The target is a type 1 fimbrial protein from Morganellaceae, possibly a single domain of it: MKDFTIKLIDCPVDTTVAVRFGGTRDASDRDILAIDQVSGGATNVGIALFEKDAVSQIKLYDDSQDVQITGTEINLDYVARYKATDAATPGPANGSAVYSIQYK

The starting binder is a nanobody of 121 residues: QVQLVESGGGLVQAGGSLRLSCTASGYTFSRYLMAWYRQAPGKERELVAAIYNDGSPNYADSVKGRFTISRDNTKNTVSLQMDSLKPEDTAVYYCNAARITLDGFGADDFWGQGTQVTVSS

Predicted starting complex, target first:
């Protein structure tokens, strides 16, 4: 379980935003990220993304919950968790996502 | 350090076309989502188009059917073909590259300086 933050600067006041995450989908669970494929790497595990509460999943290519911006800068906080898709095997389980900001 | 340089903005008559280009230096281009955002004076910034690292595009409803985003990972270039331009498309257009690495590092994003697009009626 790992917290991460997207910092927005130069934001319009009273703007509502959401984040849409994308990337390589896990082969077994299209809503989560595949890990990087490396020699000796973990198998049957992907990376699920969550809101700050670590319970509300953000599916890939869906918008996160809306956040109201009240200043010119804001931190958007999220959580990444490993998710077993079958009987997982140990090893390196790094990954990455891409994202865009949905200004509403 | 990553740098993004936009080009192709300018003045055009309504109904005309422009092609914006953004060239990236100093990083592996194929690992990022590339996007165009725009902001007109007195208006909020908005996402215009994004192209994911697998080449899948996403467009704002206001530009669907008129704008086409494409990327060339061998030239580290993202382009926005803008057809059937309207005065409402007048804005500064910004190129953006964004990704998250989850192996101990947070969000990573870069912005260009922007290029002005002006559509006269």
């Amino acid at each position: 379980m790992k917290d991460f933050t997207i910092k927005l600067i130069d934001c319009p006041v009273d703007t509502t935003v959401a984040v849409r995450f994308g990337g390589t989908r896990d082969a077994s669970d299209r809503d989560i990220l595949a890990i990087d494929q490396v020699s000796g790497g973990a198998t049957n595990v992907g990376i699920a993304l969550f809101e700050k509460d670590a319970v509300s999943q953000i599916k890939l290519y869906d918008d996160s919950q809306d956040v109201q911006i009240t200043g010119t800068e804001i931190n958007l906080d999220y959580v990444a968790r490993y998710k077993a898709t079958d009987a997982a095997t140990p090893g390196p389980a790094n990954g990455s996502a891409v994202y865009s900001i949905q200004y509403k | 350090q990553v740098q993004l340089v936009e080009s192709g903005g300018g003045l055009v008559q309504a109904g005309g076309s422009l092609r914006l280009s953004c060239t990236a230096s100093g990083y592996t281009f194929s690992r990022y989502l590339m996007a165009w955002y725009r902001q007109a004076p007195g208006k909020e910034r908005e996402l215009v188009a994004a192209i994911y690292n697998d080449g899948s595009p996403n467009y704002a409803d206001s530009v669907k059917g008129r704008f086409t985003i494409s990327r060339d990972n061998t030239k580290n270039t993202v382009s926005l073909q803008m057809d059937s331009l309207k005065p409402e498309d007048t804005a500064v257009y910004y190129c953006n590259a964004a990704r998250i690495t989850l192996d101990g590092f947070g969000a990573d994003d870069f912005w260009g300086q922007g290029t002005q697009v002006t559509v006269s009626s």

The site centres on the target strand from Ser96 to Tyr103. The nanobody's CDR3 loop forms backbone hydrogen bonds with target Gly95 and Ala97, while binder Ile100 and Leu102 rest on a hydrophobic patch that includes target Phe4, Ile6, Phe21, Ile47 and Ala80. Further along, binder Leu33 covers target Val98 to Ser100, and framework Tyr37 meets target Ile101 and Tyr103. Numbering is sequential along each chain, so it may differ from antibody conventions.

All structures and binding effects here are computed, not measured. Each trial substitutes binder residues in the best design so far and is judged against that design.

If Leu102 to Arg were adopted in CDR3, would it be worth keeping?

Prediction: No, binding declines sharply. Leucine nestles against target Phe4, Ile47 and Ala80, with its backbone hydrogen-bonded to Gly95. With arginine, the complex can no longer be modelled with confidence. A charge is probably too costly to bury among these nonpolar side chains.

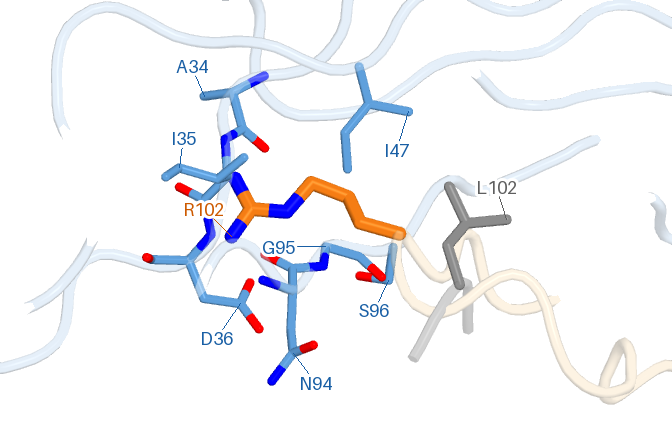
Leu102 to Arg, overlaid on the earlier pose near target Ile47, Asn94 and Gly95, with the old side chain gray, the new one orange and target residues blue. Dashes in these pictures mark polar contacts in a single prediction; the description keeps to bonds found in a majority of the models.

Is the effect of Asn53 to Asp, in CDR2, positive, negative or null for affinity?

Prediction: Null. Asparagine only grazes target Gly23 and Val98, and aspartate keeps just the light touch on Val98. The shapes are similar, and the added charge seems to matter little at the rim.

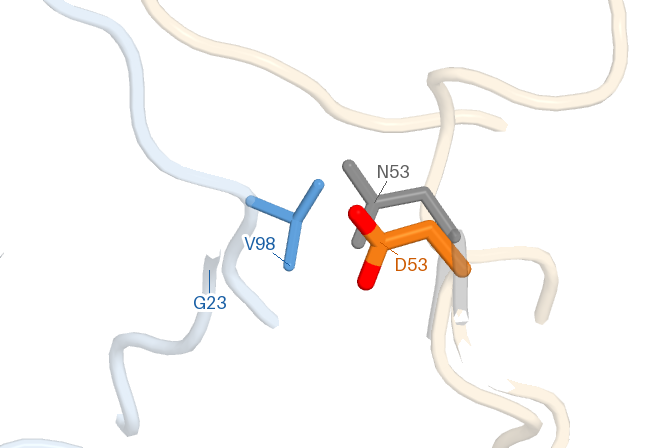
Asn53 to Asp beside target Gly23 and Val98.

How does Ala98 to Val, at the base of CDR3, rate for affinity?

Prediction: Negative, most likely. Both side chains lie against target Tyr99. Elsewhere, binder Tyr52 gains hydrogen bonds to target Ser100 and the Arg20 backbone, and binder Leu102 reaches target Ser96, but binder Ala107 loses target Ile6 and Tyr99. The extra bulk may nudge the loop out of place.

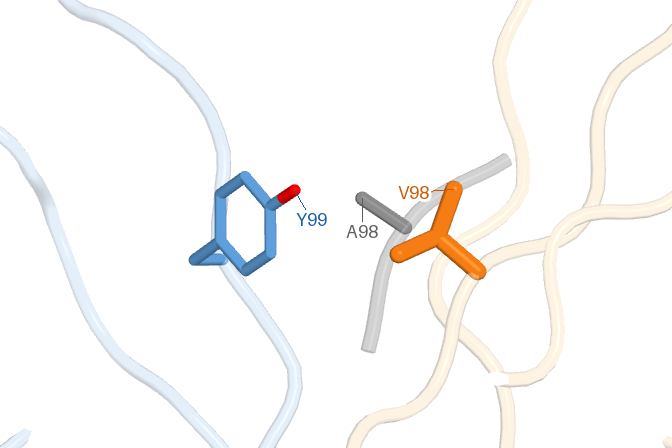
Ala98 to Val against target Tyr99.

What is the binding consequence of combining Leu33 to Trp, Asn58 to Leu and Ile100 to Val?

Prediction: Greatly reduced binding. No reliable pose emerges. Tryptophan could crowd the target strand beneath CDR1, leucine cannot make the CDR2 asparagine's hydrogen bond to target Arg20, and valine offers less surface to the hydrophobic patch. This trial cannot apportion the blame.

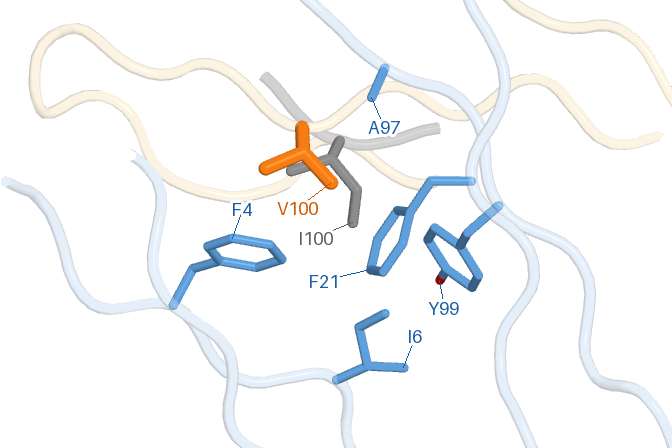
Ile100 to Val, one of the three substitutions, among target Phe4, Ile6, Phe21, Ala97 and Tyr99.

How would you describe the impact of Asp54 to Ile, in CDR2?

Prediction: Negative, most likely. Aspartate only brushes target Tyr61, yet the isoleucine variant has no trustworthy pose. So faint a contact does not explain this. Aspartate often suits tight turns, and a branched hydrophobic residue may distort this one.

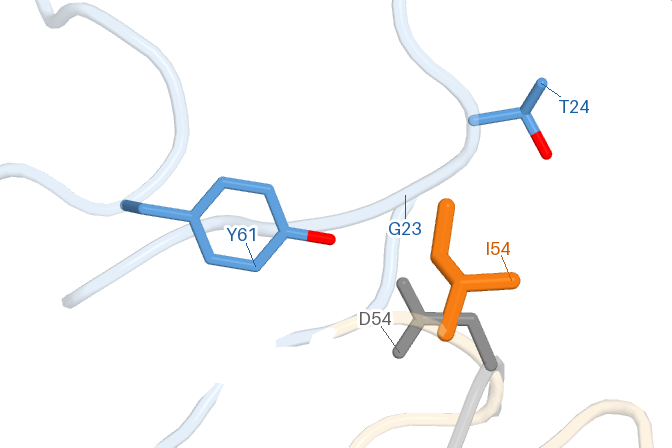
Asp54 to Ile near target Gly23, Thr24 and Tyr61.

Would Tyr52 to Met, also in CDR2, be worth adopting?

Prediction: No, binding declines. The tyrosine lies against target Gly22, Tyr61 and Val98, and without it the binder's placement becomes uncertain. Flexible methionine is probably a poor stand-in for a flat, rigid ring.

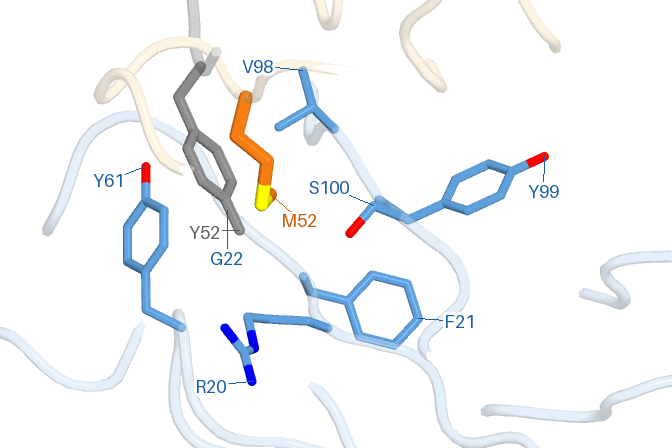
Tyr52 to Met among target Gly22, Tyr61, Val98 and Ser100.

Does Tyr32 to Gln, in CDR1, raise affinity, lower it or leave it alone?

Prediction: It lowers it severely. Tyrosine makes only glancing contact with target Val98, too little to explain why the model now fails to place the binder confidently. The ring may instead support the nanobody's own loops.

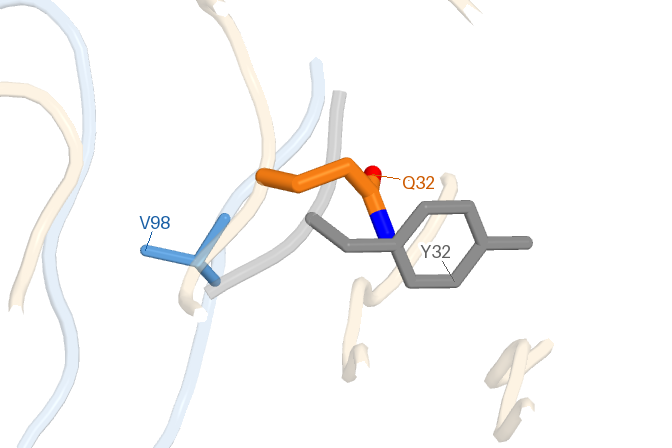
Tyr32 to Gln near target Val98.

How does Thr101 to Val, in CDR3, rate for affinity?

Prediction: Null, most likely. Both similarly shaped residues skim target Gly95 and Ser96, so the hydroxyl appears dispensable. Neighbouring binder Leu102 picks up a backbone hydrogen bond to target Lys2 and contact with Ser96, without a net benefit.

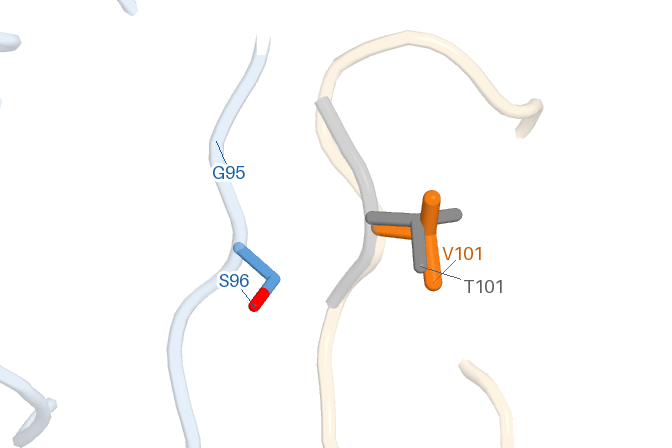
Thr101 to Val alongside target Gly95 and Ser96.

What does Asp108 to Ile, later in CDR3, mean for binding?

Prediction: Enhanced binding. Either residue is only marginally in touch with target Tyr99, so the contacts offer no explanation. Removing the charge or altering the loop's preferred shape might help. Ile108 is carried forward in the best design so far.

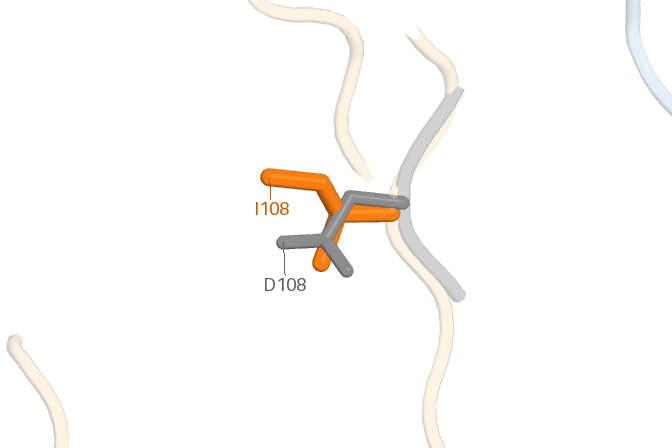
Asp108 to Ile, with no target residue close enough to draw.

What impact does the neighbouring substitution, Asp109 to Asn, have?

Prediction: Negative, most likely. Aspartate scarcely meets target Tyr99, whereas asparagine hydrogen-bonds to it. A new bond is evidently no guarantee of improvement. The lost charge may have helped organise CDR3, though the contacts cannot tell us.

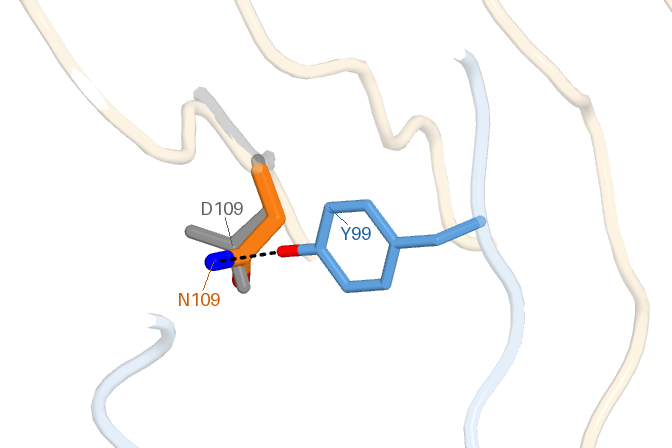
Asp109 to Asn next to target Tyr99.

If Met34 to Ser were adopted in CDR1, would it be worth keeping?

Prediction: Yes, binding improves. Neither residue makes lasting contact with the target, so the effect is presumably indirect. This position usually faces a nanobody's core, where a smaller side chain might let nearby loops settle differently. Ser34 joins Ile108 in the best design so far.

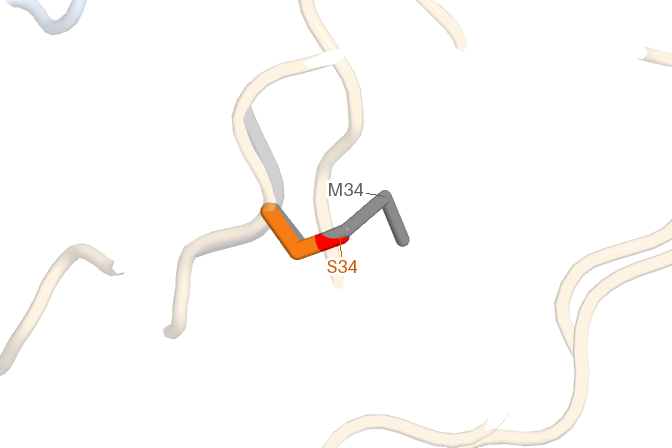
Met34 to Ser, with no target residue within drawing range.

Is the effect of Ala50 to Lys, at the start of CDR2, positive, negative or null?

Prediction: Strongly negative. Alanine sits just within reach of target Ser100, and lysine leaves the complex without a dependable pose. There is probably no room for a long, charged side chain facing the strand here.

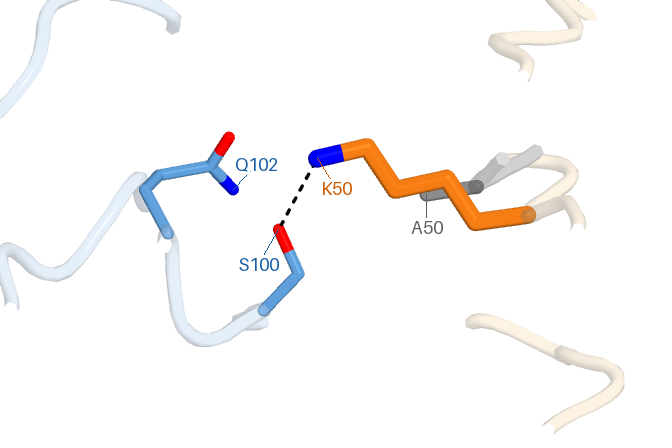
Ala50 to Lys near target Ser100 and Gln102.

How does Ala50 to Pro rate at the same position?

Prediction: Negative, most likely. Proline keeps the faint contact with target Ser100. However, binder Asn58 loses its hydrogen bond to target Arg20, and binder Leu102 trades target Ala80 for Ser96. Proline's constrained backbone may distort this part of the binder and shift its fit.

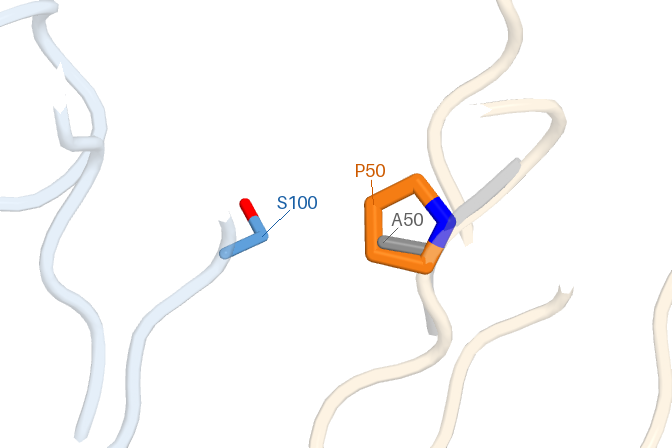
Ala50 to Pro near target Ser100.

What happens to binding with Tyr32 to Asp, Thr101 to Ile and Leu102 to Met together?

Prediction: It is greatly reduced. The first two positions keep their light contacts. Methionine retains target Phe4 and Gly95 and gains a backbone hydrogen bond to Lys2, but lets go of Ile47 and Ala80. Binder Ile100 also loses target Phe21, and binder Ala107 loses target Ile6 and Tyr99. Looser CDR3 packing and the removal of binder Tyr32 are both plausible causes, and neither is isolated here.

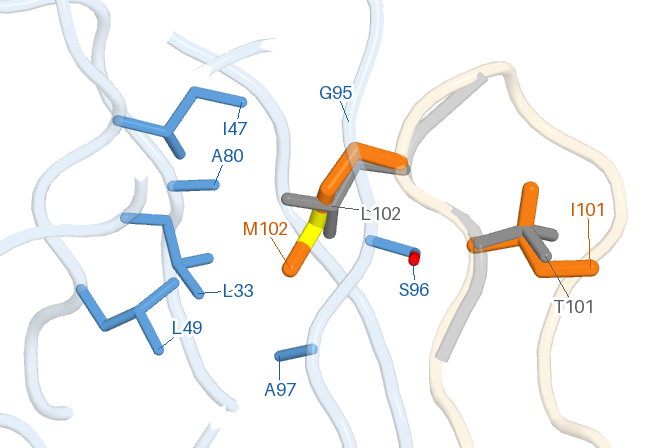
Leu102 to Met and Thr101 to Ile near target Ile47, Ala80, Gly95 and Ser96.

How would you describe the impact of Ala98 to Met, in CDR3?

Prediction: Negative, most likely. Methionine reaches target Val98 as well as Tyr99, and binder Arg31 gains a salt bridge to target Asp36. But binder Tyr37 loses its hydrogen bond to target Ile101 and its contact with Tyr103, binder Leu33 slips off target Ser100, and binder Glu44 approaches the like-charged target Asp10. As with valine, extra bulk here seems to displace contacts elsewhere.

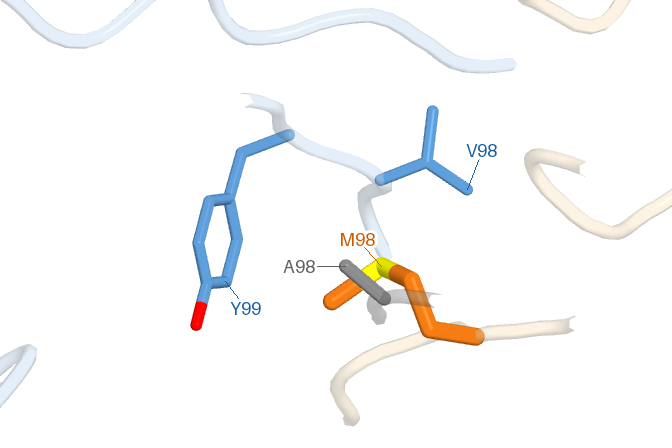
Ala98 to Met against target Val98 and Tyr99.

Would Ile100 to Val be worth keeping on its own?

Prediction: Not especially; binding barely changes. Valine holds on to target Phe4 and Ala97, including the backbone hydrogen bond, while giving up Ile6, Phe21 and Tyr99. This tolerance points to Leu33 to Trp or Asn58 to Leu as the likelier trouble in the earlier combination, although the background has since changed.

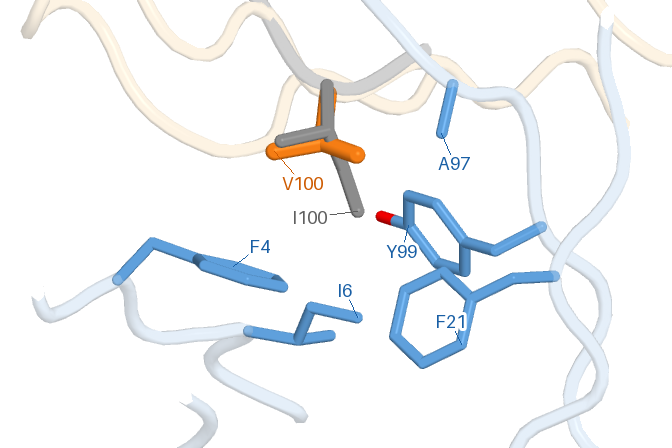
Ile100 to Val among target Phe4, Ile6, Phe21, Ala97 and Tyr99.

Is the joint effect of Arg31 to Leu, Thr101 to Ser and Leu102 to Phe positive, negative or null?

Prediction: Positive. Position 31 in CDR1 still only grazes target Val98, and position 101 still skims target Gly95 and Ser96. Phenylalanine keeps leucine's contacts, extends to target Leu33, Leu49, Ser96 and Ala97, and adds a backbone hydrogen bond to Lys2. Fuller occupation of the hydrophobic pocket is an appealing explanation, but no variant tests phenylalanine alone. All three substitutions are carried forward.

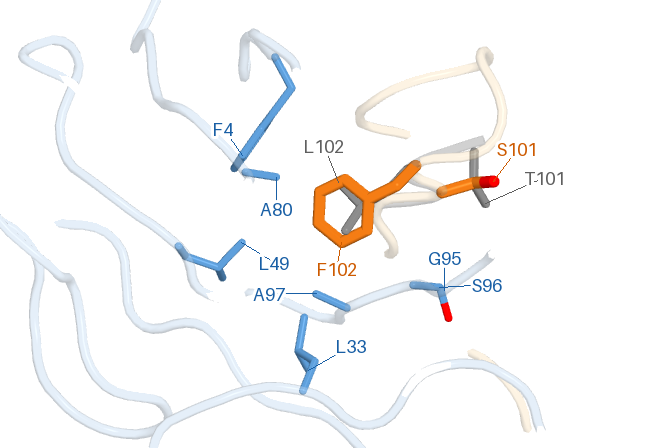
Leu102 to Phe and Thr101 to Ser among target Phe4, Leu33, Leu49, Ala80 and Ala97.

How does Ser56 to Ile, in CDR2, rate for affinity?

Prediction: Null, most likely. Serine lightly touches target Tyr61, and isoleucine finds no consistent partner. A hydrophobic side chain apparently has little to gain at this edge, and serine stays.

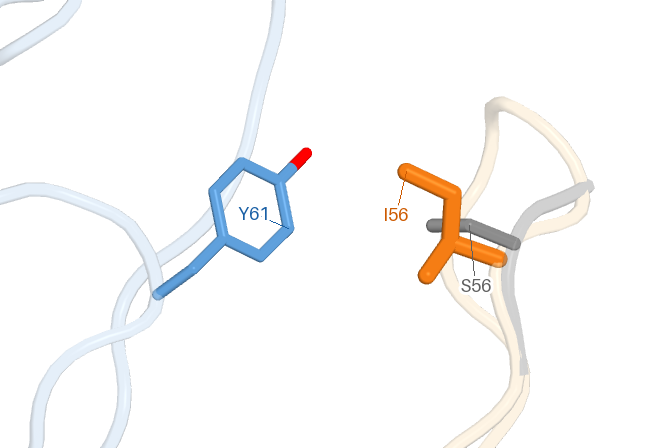
Ser56 to Ile near target Tyr61.

The best design overall carries Arg31 to Leu, Met34 to Ser, Thr101 to Ser, Leu102 to Phe and Asp108 to Ile. It is predicted to bind far better than the start, with a confidently modelled interface.

Its sequence is: QVQLVESGGGLVQAGGSLRLSCTASGYTFSLYLSAWYRQAPGKERELVAAIYNDGSPNYADSVKGRFTISRDNTKNTVSLQMDSLKPEDTAVYYCNAARISFDGFGAIDFWGQGTQVTVSS

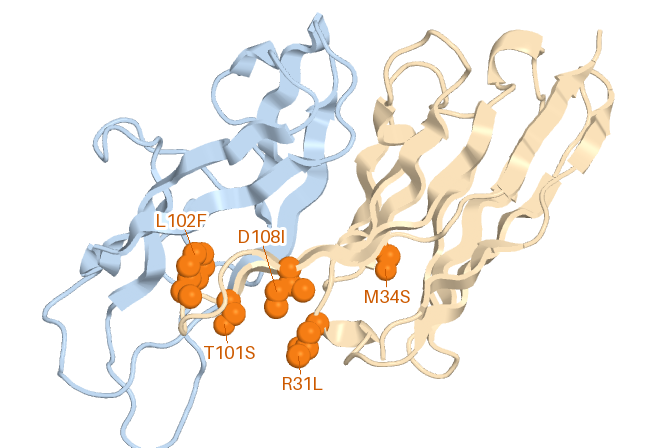
The final complex, with the target pale blue, the binder pale orange and side chains that differ from the start as orange spheres.

For this target, the predictions favor a CDR3 that pairs its backbone with target Gly95 and Ala97 and fills the adjacent pocket with nonpolar side chains. Binder position 102 suits a large hydrophobic residue, with phenylalanine in the best design, while position 100 accepts isoleucine or valine. Around them, the modelled interface rests on binder Leu33, Tyr37 and Ala107 along the target strand, the ring of binder Tyr52 against target Gly22, Tyr61 and Val98, and binder Asn58 hydrogen-bonding to target Arg20.

The predictions also favor alanine at binder positions 50 and 98, and retaining binder Tyr32, Asp54 and Asp109 despite their slight contacts. Binder Ser34 and Ile108 help for reasons the contacts do not reveal, whereas positions 53, 56 and 101 look more forgiving. The things to avoid are a charge in the hydrophobic pocket, extra bulk at the alanines facing the strand, and new contacts that come at the expense of established ones.